Target: a bacterial recombinase family protein, MKKVAIYARVSTTDKEQDLDTQLIPLQEYVKSRGWEVFRVYSDKVSGATEKRQELSELMEGAYKRLFDIVLVYRFDRFARSTKHLIASLEEFSSLGIDFISYNENIDTSTPIGKAMFTIISAFAELERSII
Starting design, an antibody Fv with heavy chain (H:) and light chain (L:), each numbered sequentially: VH: QVQLQESGPGLVKPSETLSLTCAVSGHSFFPFFLWGWIRQPPGRGLEWIGSITASGRTFTNPSLKSRATISVDTSKNQFSLKLNSVTAADTAVYYCARELFWEPGFDYWGQGTLVTVSS VL: DIQLTQSPSFLSASVGDRVTIICRASQGIGSPLAWYQQKPGKAPKLLIYANDYLSSGVPSRFSGSGSGTEFTLTISSLQPEDFATYYCQQDYDDPDTFGQGTKVEIK

The predicted pose of the binder on its target:
Amino acid sequence: MKKVAIYARVSTTDKEQDLDTQLIPLQEYVKSRGWEVFRVYSDKVSGATEKRQELSELMEGAYKRLFDIVLVYRFDRFARSTKHLIASLEEFSSLGIDFISYNENIDTSTPIGKAMFTIISAFAELERSII
Amino acid sequence: QVQLQESGPGLVKPSETLSLTCAVSGHSFFPFFLWGWIRQPPGRGLEWIGSITASGRTFTNPSLKSRATISVDTSKNQFSLKLNSVTAADTAVYYCARELFWEPGFDYWGQGTLVTVSS
Amino acid sequence: DIQLTQSPSFLSASVGDRVTIICRASQGIGSPLAWYQQKPGKAPKLLIYANDYLSSGVPSRFSGSGSGTEFTLTISSLQPEDFATYYCQQDYDDPDTFGQGTKVEIK
């Protein structure tokens, strides 16, 4: 049975509603595949502080191979730069951990999914400028 | 604790290749760190050259991408820099450093090595 | 490239003074900056990451703040060991860039 780590990031102003918007579809996705949620890791972004405590714990868990899949709602909830996204995906791959972005319908086990992350990372900056 | 040490020739002739190695001790090449090269010309500021993951993925400053190659040998706990076709403008103190993944910053640095490009 | 411009480039101060260094980005940054201290002949030392988190062994007189395009390093009461050059650094967008540095000198 595959174990899934779910990661979510929310703002402090909309955190409960924004979190449910991410988690409900993700938990249904995991259930529909017959997989198990290992842990939901969530971080809050507040003011000038962007320390990601739960993301750090997820990465420690990945290194210890506690789960097989990392699942996020959108990739921009996971990484803030193209370098960090690509580096993370390469490290997950070396550990045998798949990365899935639900909204983009992308899976790093496929060549197309891997190629699309570079393009999608460029668009993540555009989405931040709208906010 | 984690220690990084640069090694390589301190003098390089123009048009030749600058070659440096960073030995990492007190820490194996764990996933989720980047291993970087930063340089500082005498009396000047810092310039990021590039970074590499334990799996070998490289990120290189576009200004140096045509000349710079970064590599890793995890079995030796080492990573390396080669910079081709050097000029006097490449004279600098070269640092290797460990880069955090999720927050900005290089938390461990080597002591640095001066490389002079001169005939 | 995101350019970081520090203000001032040079600062003359006395022991006990409150010192403020500003780092201004050429465009908005969606993540916090790192701050470094460098003494002559030494490697840079990470002081602050994630905007206001002190690196291990860094005294509490150092603090950071800011968002968007303007970030601040503050030394609440300058000590003799604090005379150094300070750099900010971003990794929000490639390439990683550093500010030009702020040299803090004894008055």

The structures here are computed models, and every effect on binding comes from how a structure prediction model scored the interface, not from a measurement.

The first mutant combined two light-chain edits, L:Tyr53→His in CDR-L2 and L:Asp91→Lys in CDR-L3. The predicted effect was negative. In the starting design, L:Tyr53 lay against the target's Lys51, while L:Asp91 packed against the target's His84 and hydrogen-bonded to it. In the mutant, L:His53 rested on the target's Thr49 instead, and L:Lys91 sat close to the target's Lys83. Nearby, L:Asp96 lost its salt bridge with that same lysine. A likely reason is charge, since a base replaced an acid next to a positively charged target residue. The edits were not tested apart, so the histidine's share is unknown. The starting design remained the parent sequence.

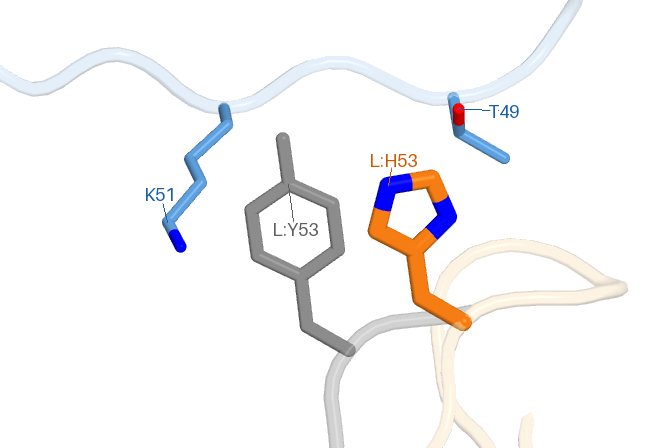
Close-up of L:Tyr53→His, with the old side chain in gray, the new one in orange and the target's Thr49 and Lys51 in blue. The close-ups each come from a single predicted structure, whose polar contacts are dashed; the text follows the consensus of the predictions, so the two can differ.

The next mutant carried a single edit in CDR-L3, L:Tyr92→Leu, and was predicted to be neutral. The tyrosine had made only light contact with the target's Arg80 and Ser81. The leucine touched the same two residues just as lightly, along with the target's Lys83. With so little contact on either side of the swap, there was probably little to gain or lose. The parent sequence did not change.

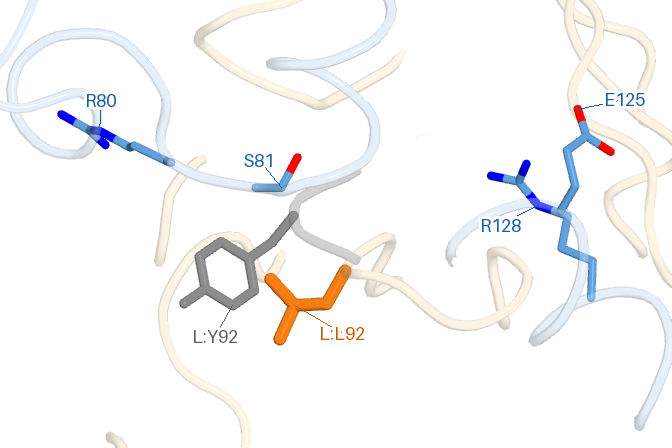
Close-up of L:Tyr92→Leu beside the target's Arg80, Ser81, Glu125 and Arg128.

Three edits came together in the following mutant: H:Leu34→Phe in CDR-H1, H:Ala54→His in CDR-H2 and L:Pro32→Asn in CDR-L1. Computed binding went up. H:Leu34 had only grazed the target's Lys83, His84 and Ala87, whereas H:Phe34 packed against all three. L:Pro32 had rested on the target's Glu50, and L:Asn32 instead formed a hydrogen bond with the target's Arg80. H:His54 touched the target's Glu91 as faintly as the alanine had. One unhelpful change came along, as H:Arg57 moved close to the target's Arg128, which has the same charge. The larger aromatic side chain at H:34 may have contributed by covering more of the target, but nothing here separates the three edits. All three were carried forward in the new parent sequence.

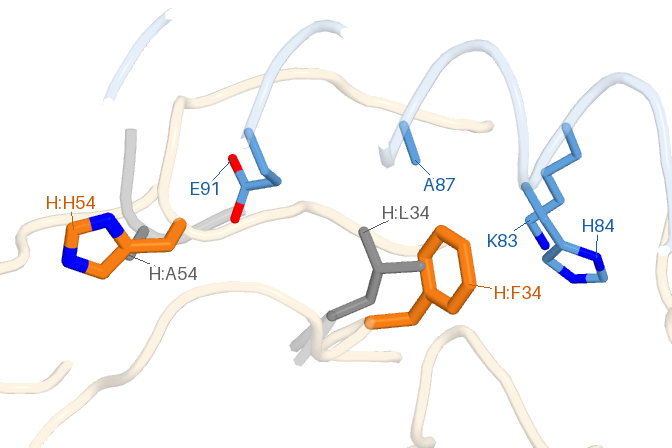
Close-up of H:Leu34→Phe and H:Ala54→His with the target's Lys83, His84, Ala87 and Glu91.

Next came H:Phe32→Tyr in CDR-H1 with H:Phe101→Leu in CDR-H3, and the pair left computed binding about where it was. H:Phe32 had packed against the target's Met59, Ala62, Glu91, Phe92 and Leu95, with its backbone hydrogen-bonded to Glu91. H:Tyr32 kept Met59 and added the target's Glu60, but gave up the rest. H:Leu101 no longer packed against the target's Ala87, Ser88 and Glu91, though its backbone kept a hydrogen bond to the target's Arg80. Elsewhere, H:Thr53 gained a hydrogen bond to Glu91 and H:Trp102 packed against His84, while L:Asp94 lost a salt bridge with Arg128. Both new side chains are still bulky and largely nonpolar, which may be why the losses cost so little. The parent sequence stayed in place.

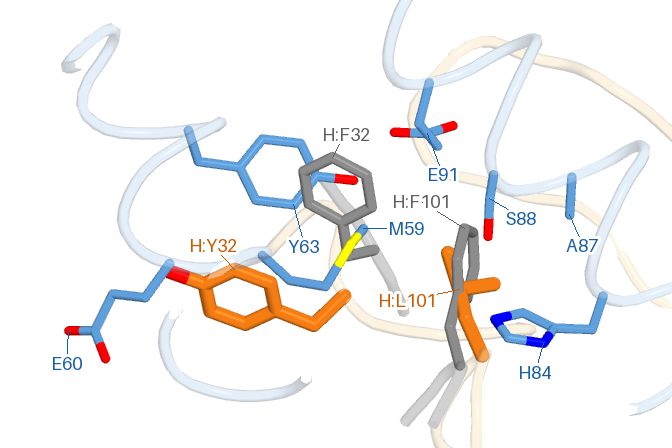
Close-up of H:Phe32→Tyr and H:Phe101→Leu with the target's Met59, Glu60, Tyr63, His84, Ala87, Ser88 and Glu91.

L:Tyr92→Leu was then tried again, this time on the improved parent, and the predicted effect was once more neutral. Here the tyrosine had packed against the target's Ser81, while the leucine only brushed Ser81 and Arg80. L:Tyr53 meanwhile picked up packing against the target's Glu50 and a hydrogen bond to that residue's backbone. Those gains may have made up for the contact lost at L:92. The edit was not kept.

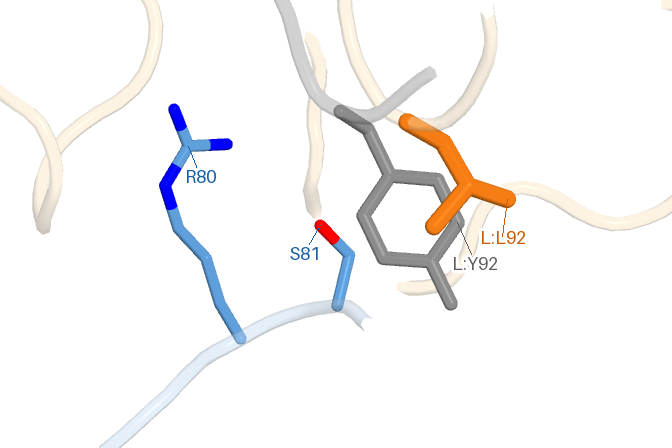
Close-up of L:Tyr92→Leu beside the target's Arg80 and Ser81.

H:Phe32→Tyr returned in another mutant, now paired with L:Asp91→Tyr in CDR-L3. This combination was predicted to bind more weakly. H:Tyr32 packed against the target's Met59 and Glu91 and hydrogen-bonded to the backbone of Met59, but it lost Ala62, Phe92 and Leu95. L:Asp91 had formed a salt bridge with the target's Arg80, and L:Tyr91 merely skimmed Ser81. H:His54 gained a hydrogen bond to Glu91 and H:Glu99 a salt bridge with Lys83, while the backbones of H:Ser55 and H:Phe101 lost their hydrogen bonds to Glu91 and Arg80. Since H:Tyr32 had been neutral in other company, the missing negative charge opposite Arg80 is a reasonable suspect, though not an isolated one. The parent sequence was unchanged.

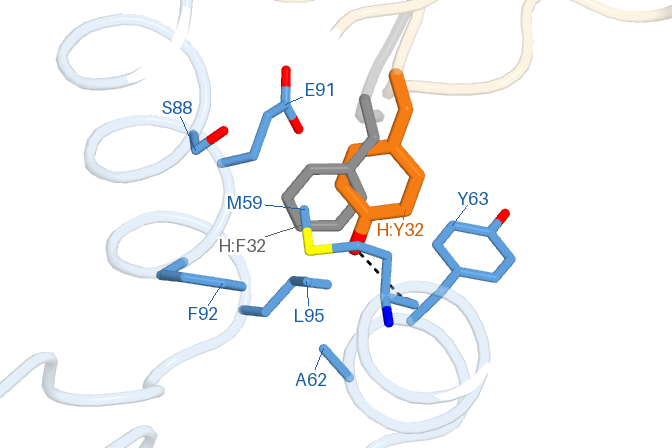
Close-up of H:Phe32→Tyr with the target's Met59, Ala62, Tyr63, Ser88, Glu91, Phe92 and Leu95.

Another mutant joined H:Phe32→Arg in CDR-H1, H:Glu103→Thr in CDR-H3 and L:Asp91→Glu in CDR-L3. The three together were predicted to be strongly deleterious. In the parent, H:Phe32 filled its mostly nonpolar surroundings, H:Glu103 hydrogen-bonded to the backbone of the target's Arg52, and L:Asp91 paired with the target's Arg80. The model did not settle on a reliable placement for the mutant, so there are no new contacts to read. A charged arginine replacing a phenylalanine among nonpolar target residues is a plausible cause, but the other two edits cannot be cleared. None was carried forward.

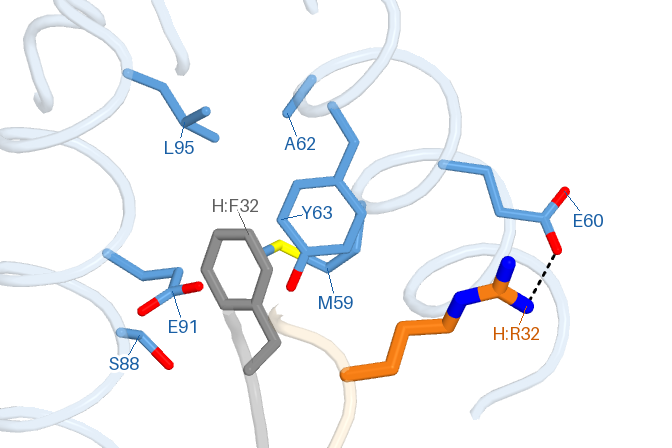
Close-up of H:Phe32→Arg with the target's Met59, Glu60, Ala62, Tyr63, Ser88, Glu91 and Leu95.

The next combination was H:Phe59→Lys in CDR-H2, H:Phe101→Gln in CDR-H3 and L:Asp91→Gly in CDR-L3. Computed binding went down sharply, and the whole binder shifted on the target. H:Phe59 had packed against the target's Lys83, while H:Lys59 held no lasting contact. H:Gln101 still packed against Ala87 and Glu91, but lost Ser88 and its backbone hydrogen bond to Arg80. L:Gly91 could not replace the aspartate's salt bridge with Arg80, and H:Arg57 lost its salt bridge with the target's Glu125. New packing against Arg80 by L:Ala50 and L:Tyr53, and against His84 by H:Pro104, did not make up for this. The loss of two aromatic side chains and an acid probably mattered, in proportions this mutant cannot show. The parent sequence held.

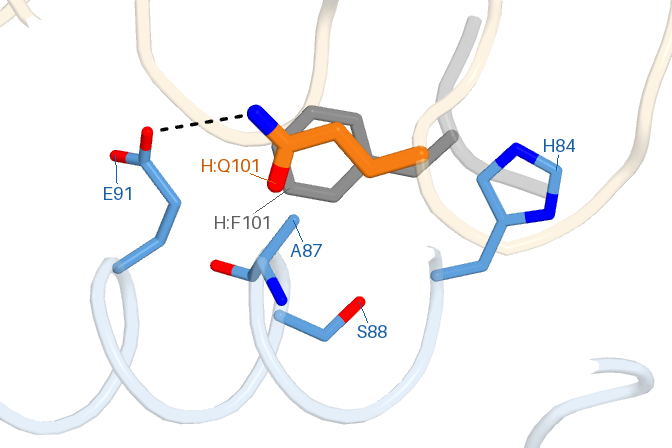
Close-up of H:Phe101→Gln with the target's His84, Ala87, Ser88 and Glu91.

H:Phe32→Arg came back alongside H:Phe59→Leu in CDR-H2 and L:Asp96→Arg in CDR-L3. This mutant, too, was predicted to bind far more weakly. In the parent, H:Phe32 packed among the target's Met59, Ala62, Glu91, Phe92 and Leu95, H:Phe59 lay on Lys83, and L:Asp96 formed a salt bridge with Lys83. Once again the model gave no trustworthy placement, so what replaced those contacts is unknown. The two new arginines are the likelier problem, one among nonpolar residues and the other facing a lysine, but no single edit can be blamed. The parent sequence stayed as it was.

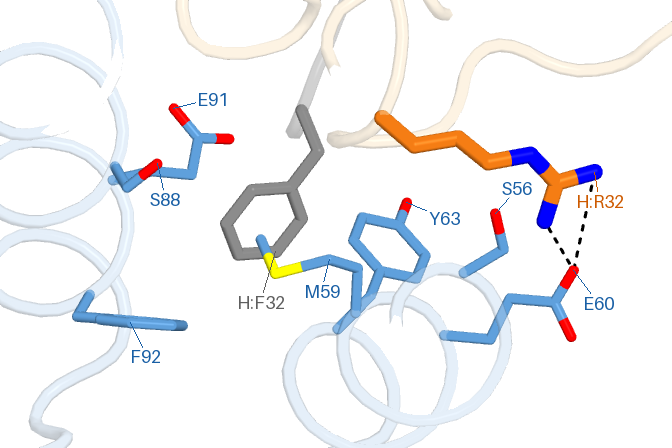
Close-up of H:Phe32→Arg with the target's Ser56, Met59, Glu60, Tyr63, Ser88, Glu91 and Phe92.

A single edit followed in CDR-L3, L:Asp94→Thr, and its predicted effect was positive. That is surprising from the contacts alone. L:Asp94 had packed against the target's Lys83 and Arg128 and formed salt bridges with both, whereas L:Thr94 only lightly touched Lys83. The contacts do not explain the gain, but because the edit stood alone, the gain belongs to it. L:Thr94 became part of the parent sequence.

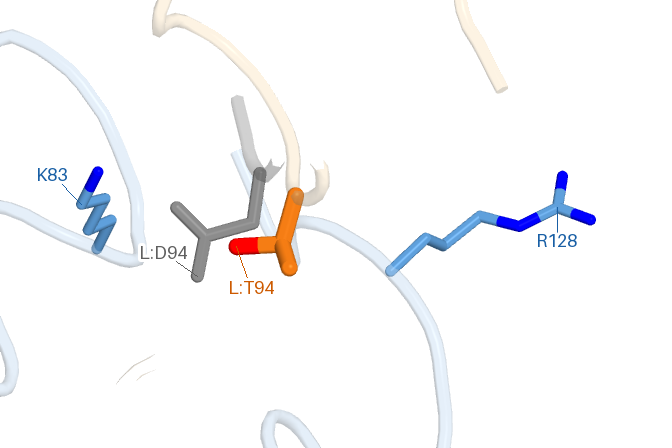
Close-up of L:Asp94→Thr with the target's Lys83 and Arg128.

H:Phe32→Asn was tested by itself, and computed binding fell steeply. Of the phenylalanine's contacts with Met59, Ala62, Glu91, Phe92 and Leu95, the asparagine kept only Met59, and the backbone hydrogen bond to Glu91 was gone. H:His54 gained a hydrogen bond to Glu91, while L:Tyr92 lost its packing against Ser81. Asparagine is smaller and more polar than phenylalanine, so it probably suits this nonpolar part of the target poorly. The parent sequence kept its phenylalanine.

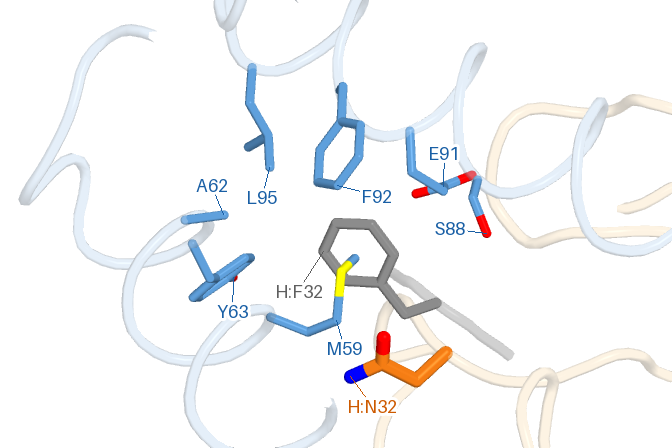
Close-up of H:Phe32→Asn with the target's Met59, Ala62, Tyr63, Ser88, Glu91, Phe92 and Leu95.

L:Tyr49→Phe, a lone edit in the light-chain framework, was predicted to make no real difference. The tyrosine had packed against the target's Lys51, and the phenylalanine made no lasting contact. That packing was apparently worth little to the predicted interface. The tyrosine stayed in the parent sequence.

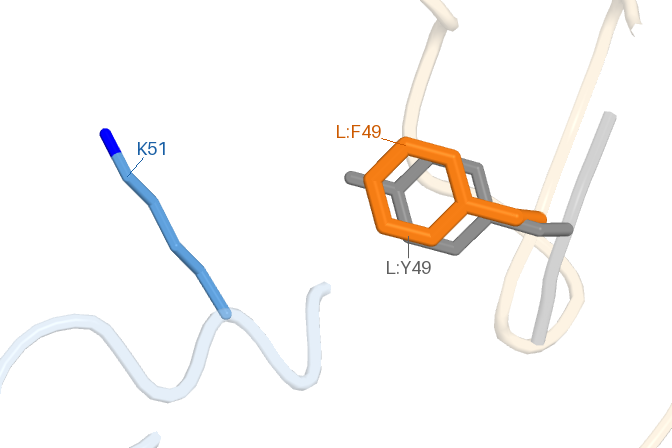
Close-up of L:Tyr49→Phe beside the target's Lys51.

Two neighbours in CDR-L2 then changed together, L:Asp52→Ser and L:Tyr53→Asn. The mutant was predicted to bind more tightly. L:Asp52 had barely reached the target's Gly47, while L:Ser52 hydrogen-bonded to the backbone of Ala48. L:Tyr53 had packed against Gly47, Ala48 and Thr49, while L:Asn53 packed against Lys51 and hydrogen-bonded to the backbone of Glu50. H:Trp102 also gained a hydrogen bond to the target's Ser56, and L:Ser31 one to Glu50. Small polar side chains that can hydrogen-bond to this exposed loop offer a likely reason, though the edits were not separated. Both entered the parent sequence.

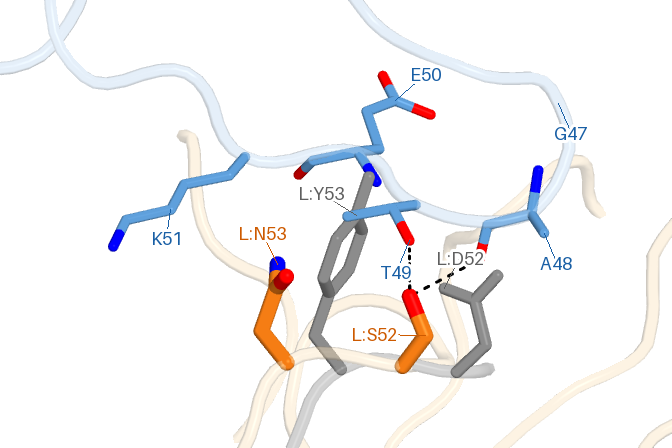
Close-up of L:Asp52→Ser and L:Tyr53→Asn with the target's Gly47, Ala48, Thr49, Glu50 and Lys51.

H:Arg57→Tyr in CDR-H2 was joined by H:Pro104→Asp in CDR-H3, with a strongly negative predicted effect. H:Arg57 had formed salt bridges with the target's Glu90 and Glu125. H:Tyr57 still packed against Glu90, and also Ile86, but could not pair with either acid. H:Asp104 only grazed Arg80, where the proline had packed. L:Ser31 lost its hydrogen bond to Glu50, though L:Asp91 gained one to His84. Losing a positive charge opposite two glutamates is the most direct explanation, with the part played by H:Asp104 unresolved. Neither edit was kept.

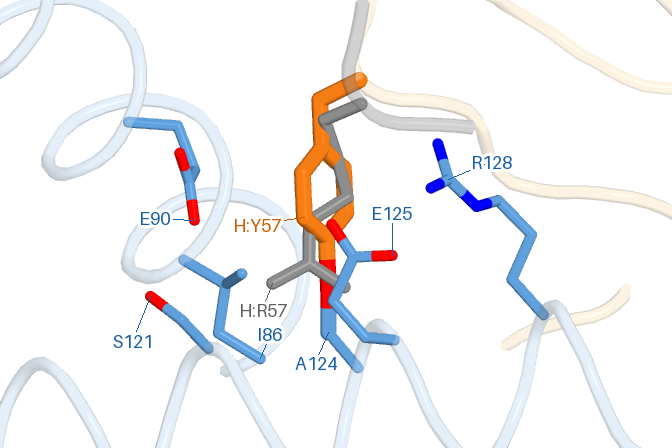
Close-up of H:Arg57→Tyr with the target's Ile86, Glu90, Ser121, Ala124, Glu125 and Arg128.

H:His54→Phe in CDR-H2 and L:Ala50→Lys in CDR-L2 were tried as a pair, and the predicted effect was negative. The backbone of H:Phe54 hydrogen-bonded to Glu91, which the histidine had only brushed. L:Lys50 formed a salt bridge with the target's Glu50, but it also sat near Arg52, and L:Ser31 lost its hydrogen bond to Glu50. Repulsion between the new lysine and Arg52 may have outweighed the added salt bridge, although the two edits were not tested apart. The parent sequence stood.

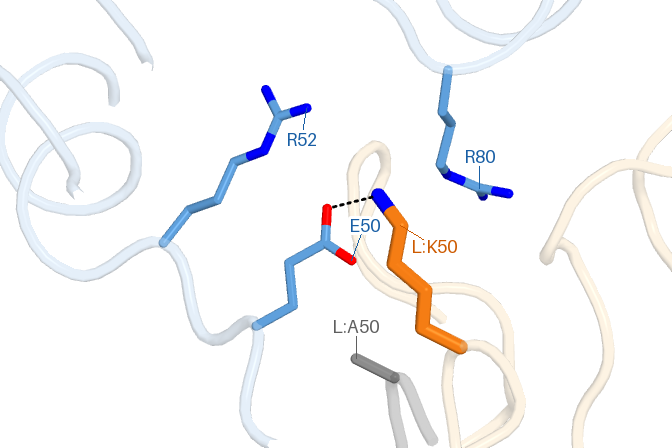
Close-up of L:Ala50→Lys with the target's Glu50, Arg52 and Arg80.

The best design overall was therefore the mutant that introduced L:Ser52 and L:Asn53, which also carried H:Phe34, H:His54, L:Asn32 and L:Thr94. It was predicted to bind far more tightly than the starting design.

Best design: VH: QVQLQESGPGLVKPSETLSLTCAVSGHSFFPFFFWGWIRQPPGRGLEWIGSITHSGRTFTNPSLKSRATISVDTSKNQFSLKLNSVTAADTAVYYCARELFWEPGFDYWGQGTLVTVSS VL: DIQLTQSPSFLSASVGDRVTIICRASQGIGSNLAWYQQKPGKAPKLLIYANSNLSSGVPSRFSGSGSGTEFTLTISSLQPEDFATYYCQQDYDTPDTFGQGTKVEIK

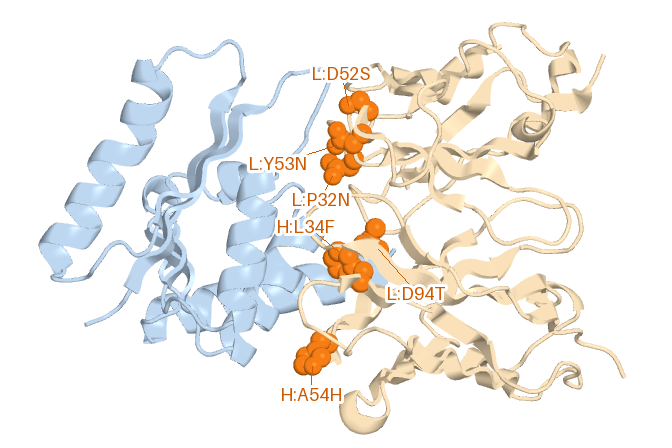
The whole final complex, with the target in pale blue, the binder in pale orange and the side chains that differ from the starting design as orange spheres.

For this target, the predictions favor a heavy chain built around H:Phe32, set among the target's Met59, Ala62, Phe92 and Leu95. The position wants a large aromatic side chain. Asparagine alone was strongly unfavorable, both mutants with arginine there did very poorly, and tyrosine was tolerated in one pairing but not in another. Aromatic side chains also look suitable at H:34 and H:59, near Lys83 and Ala87, though neither position was tested alone. H:Phe101 seems able to become leucine, at least alongside H:Tyr32.

Charge should match the target's. A positive side chain at H:57 suits Glu90 and Glu125, and acids at L:91 and L:96 suit Arg80 and Lys83. Every mutant that changed one of these three positions was predicted to do worse, though always with other edits present. Extra acids are not automatically better, since L:Asp94 gave way to threonine with a predicted gain. In the light chain, small polar residues at L:52 and L:53 appear to suit the loop from Ala48 to Lys51, and asparagine at L:32 can reach Arg80. L:Tyr49 and L:Tyr92 tolerated the changes tried, so they look like freer positions.

What to avoid, on these predictions, is a polar or charged side chain at H:32, and new positive charges facing Arg52, Arg80 or Lys83.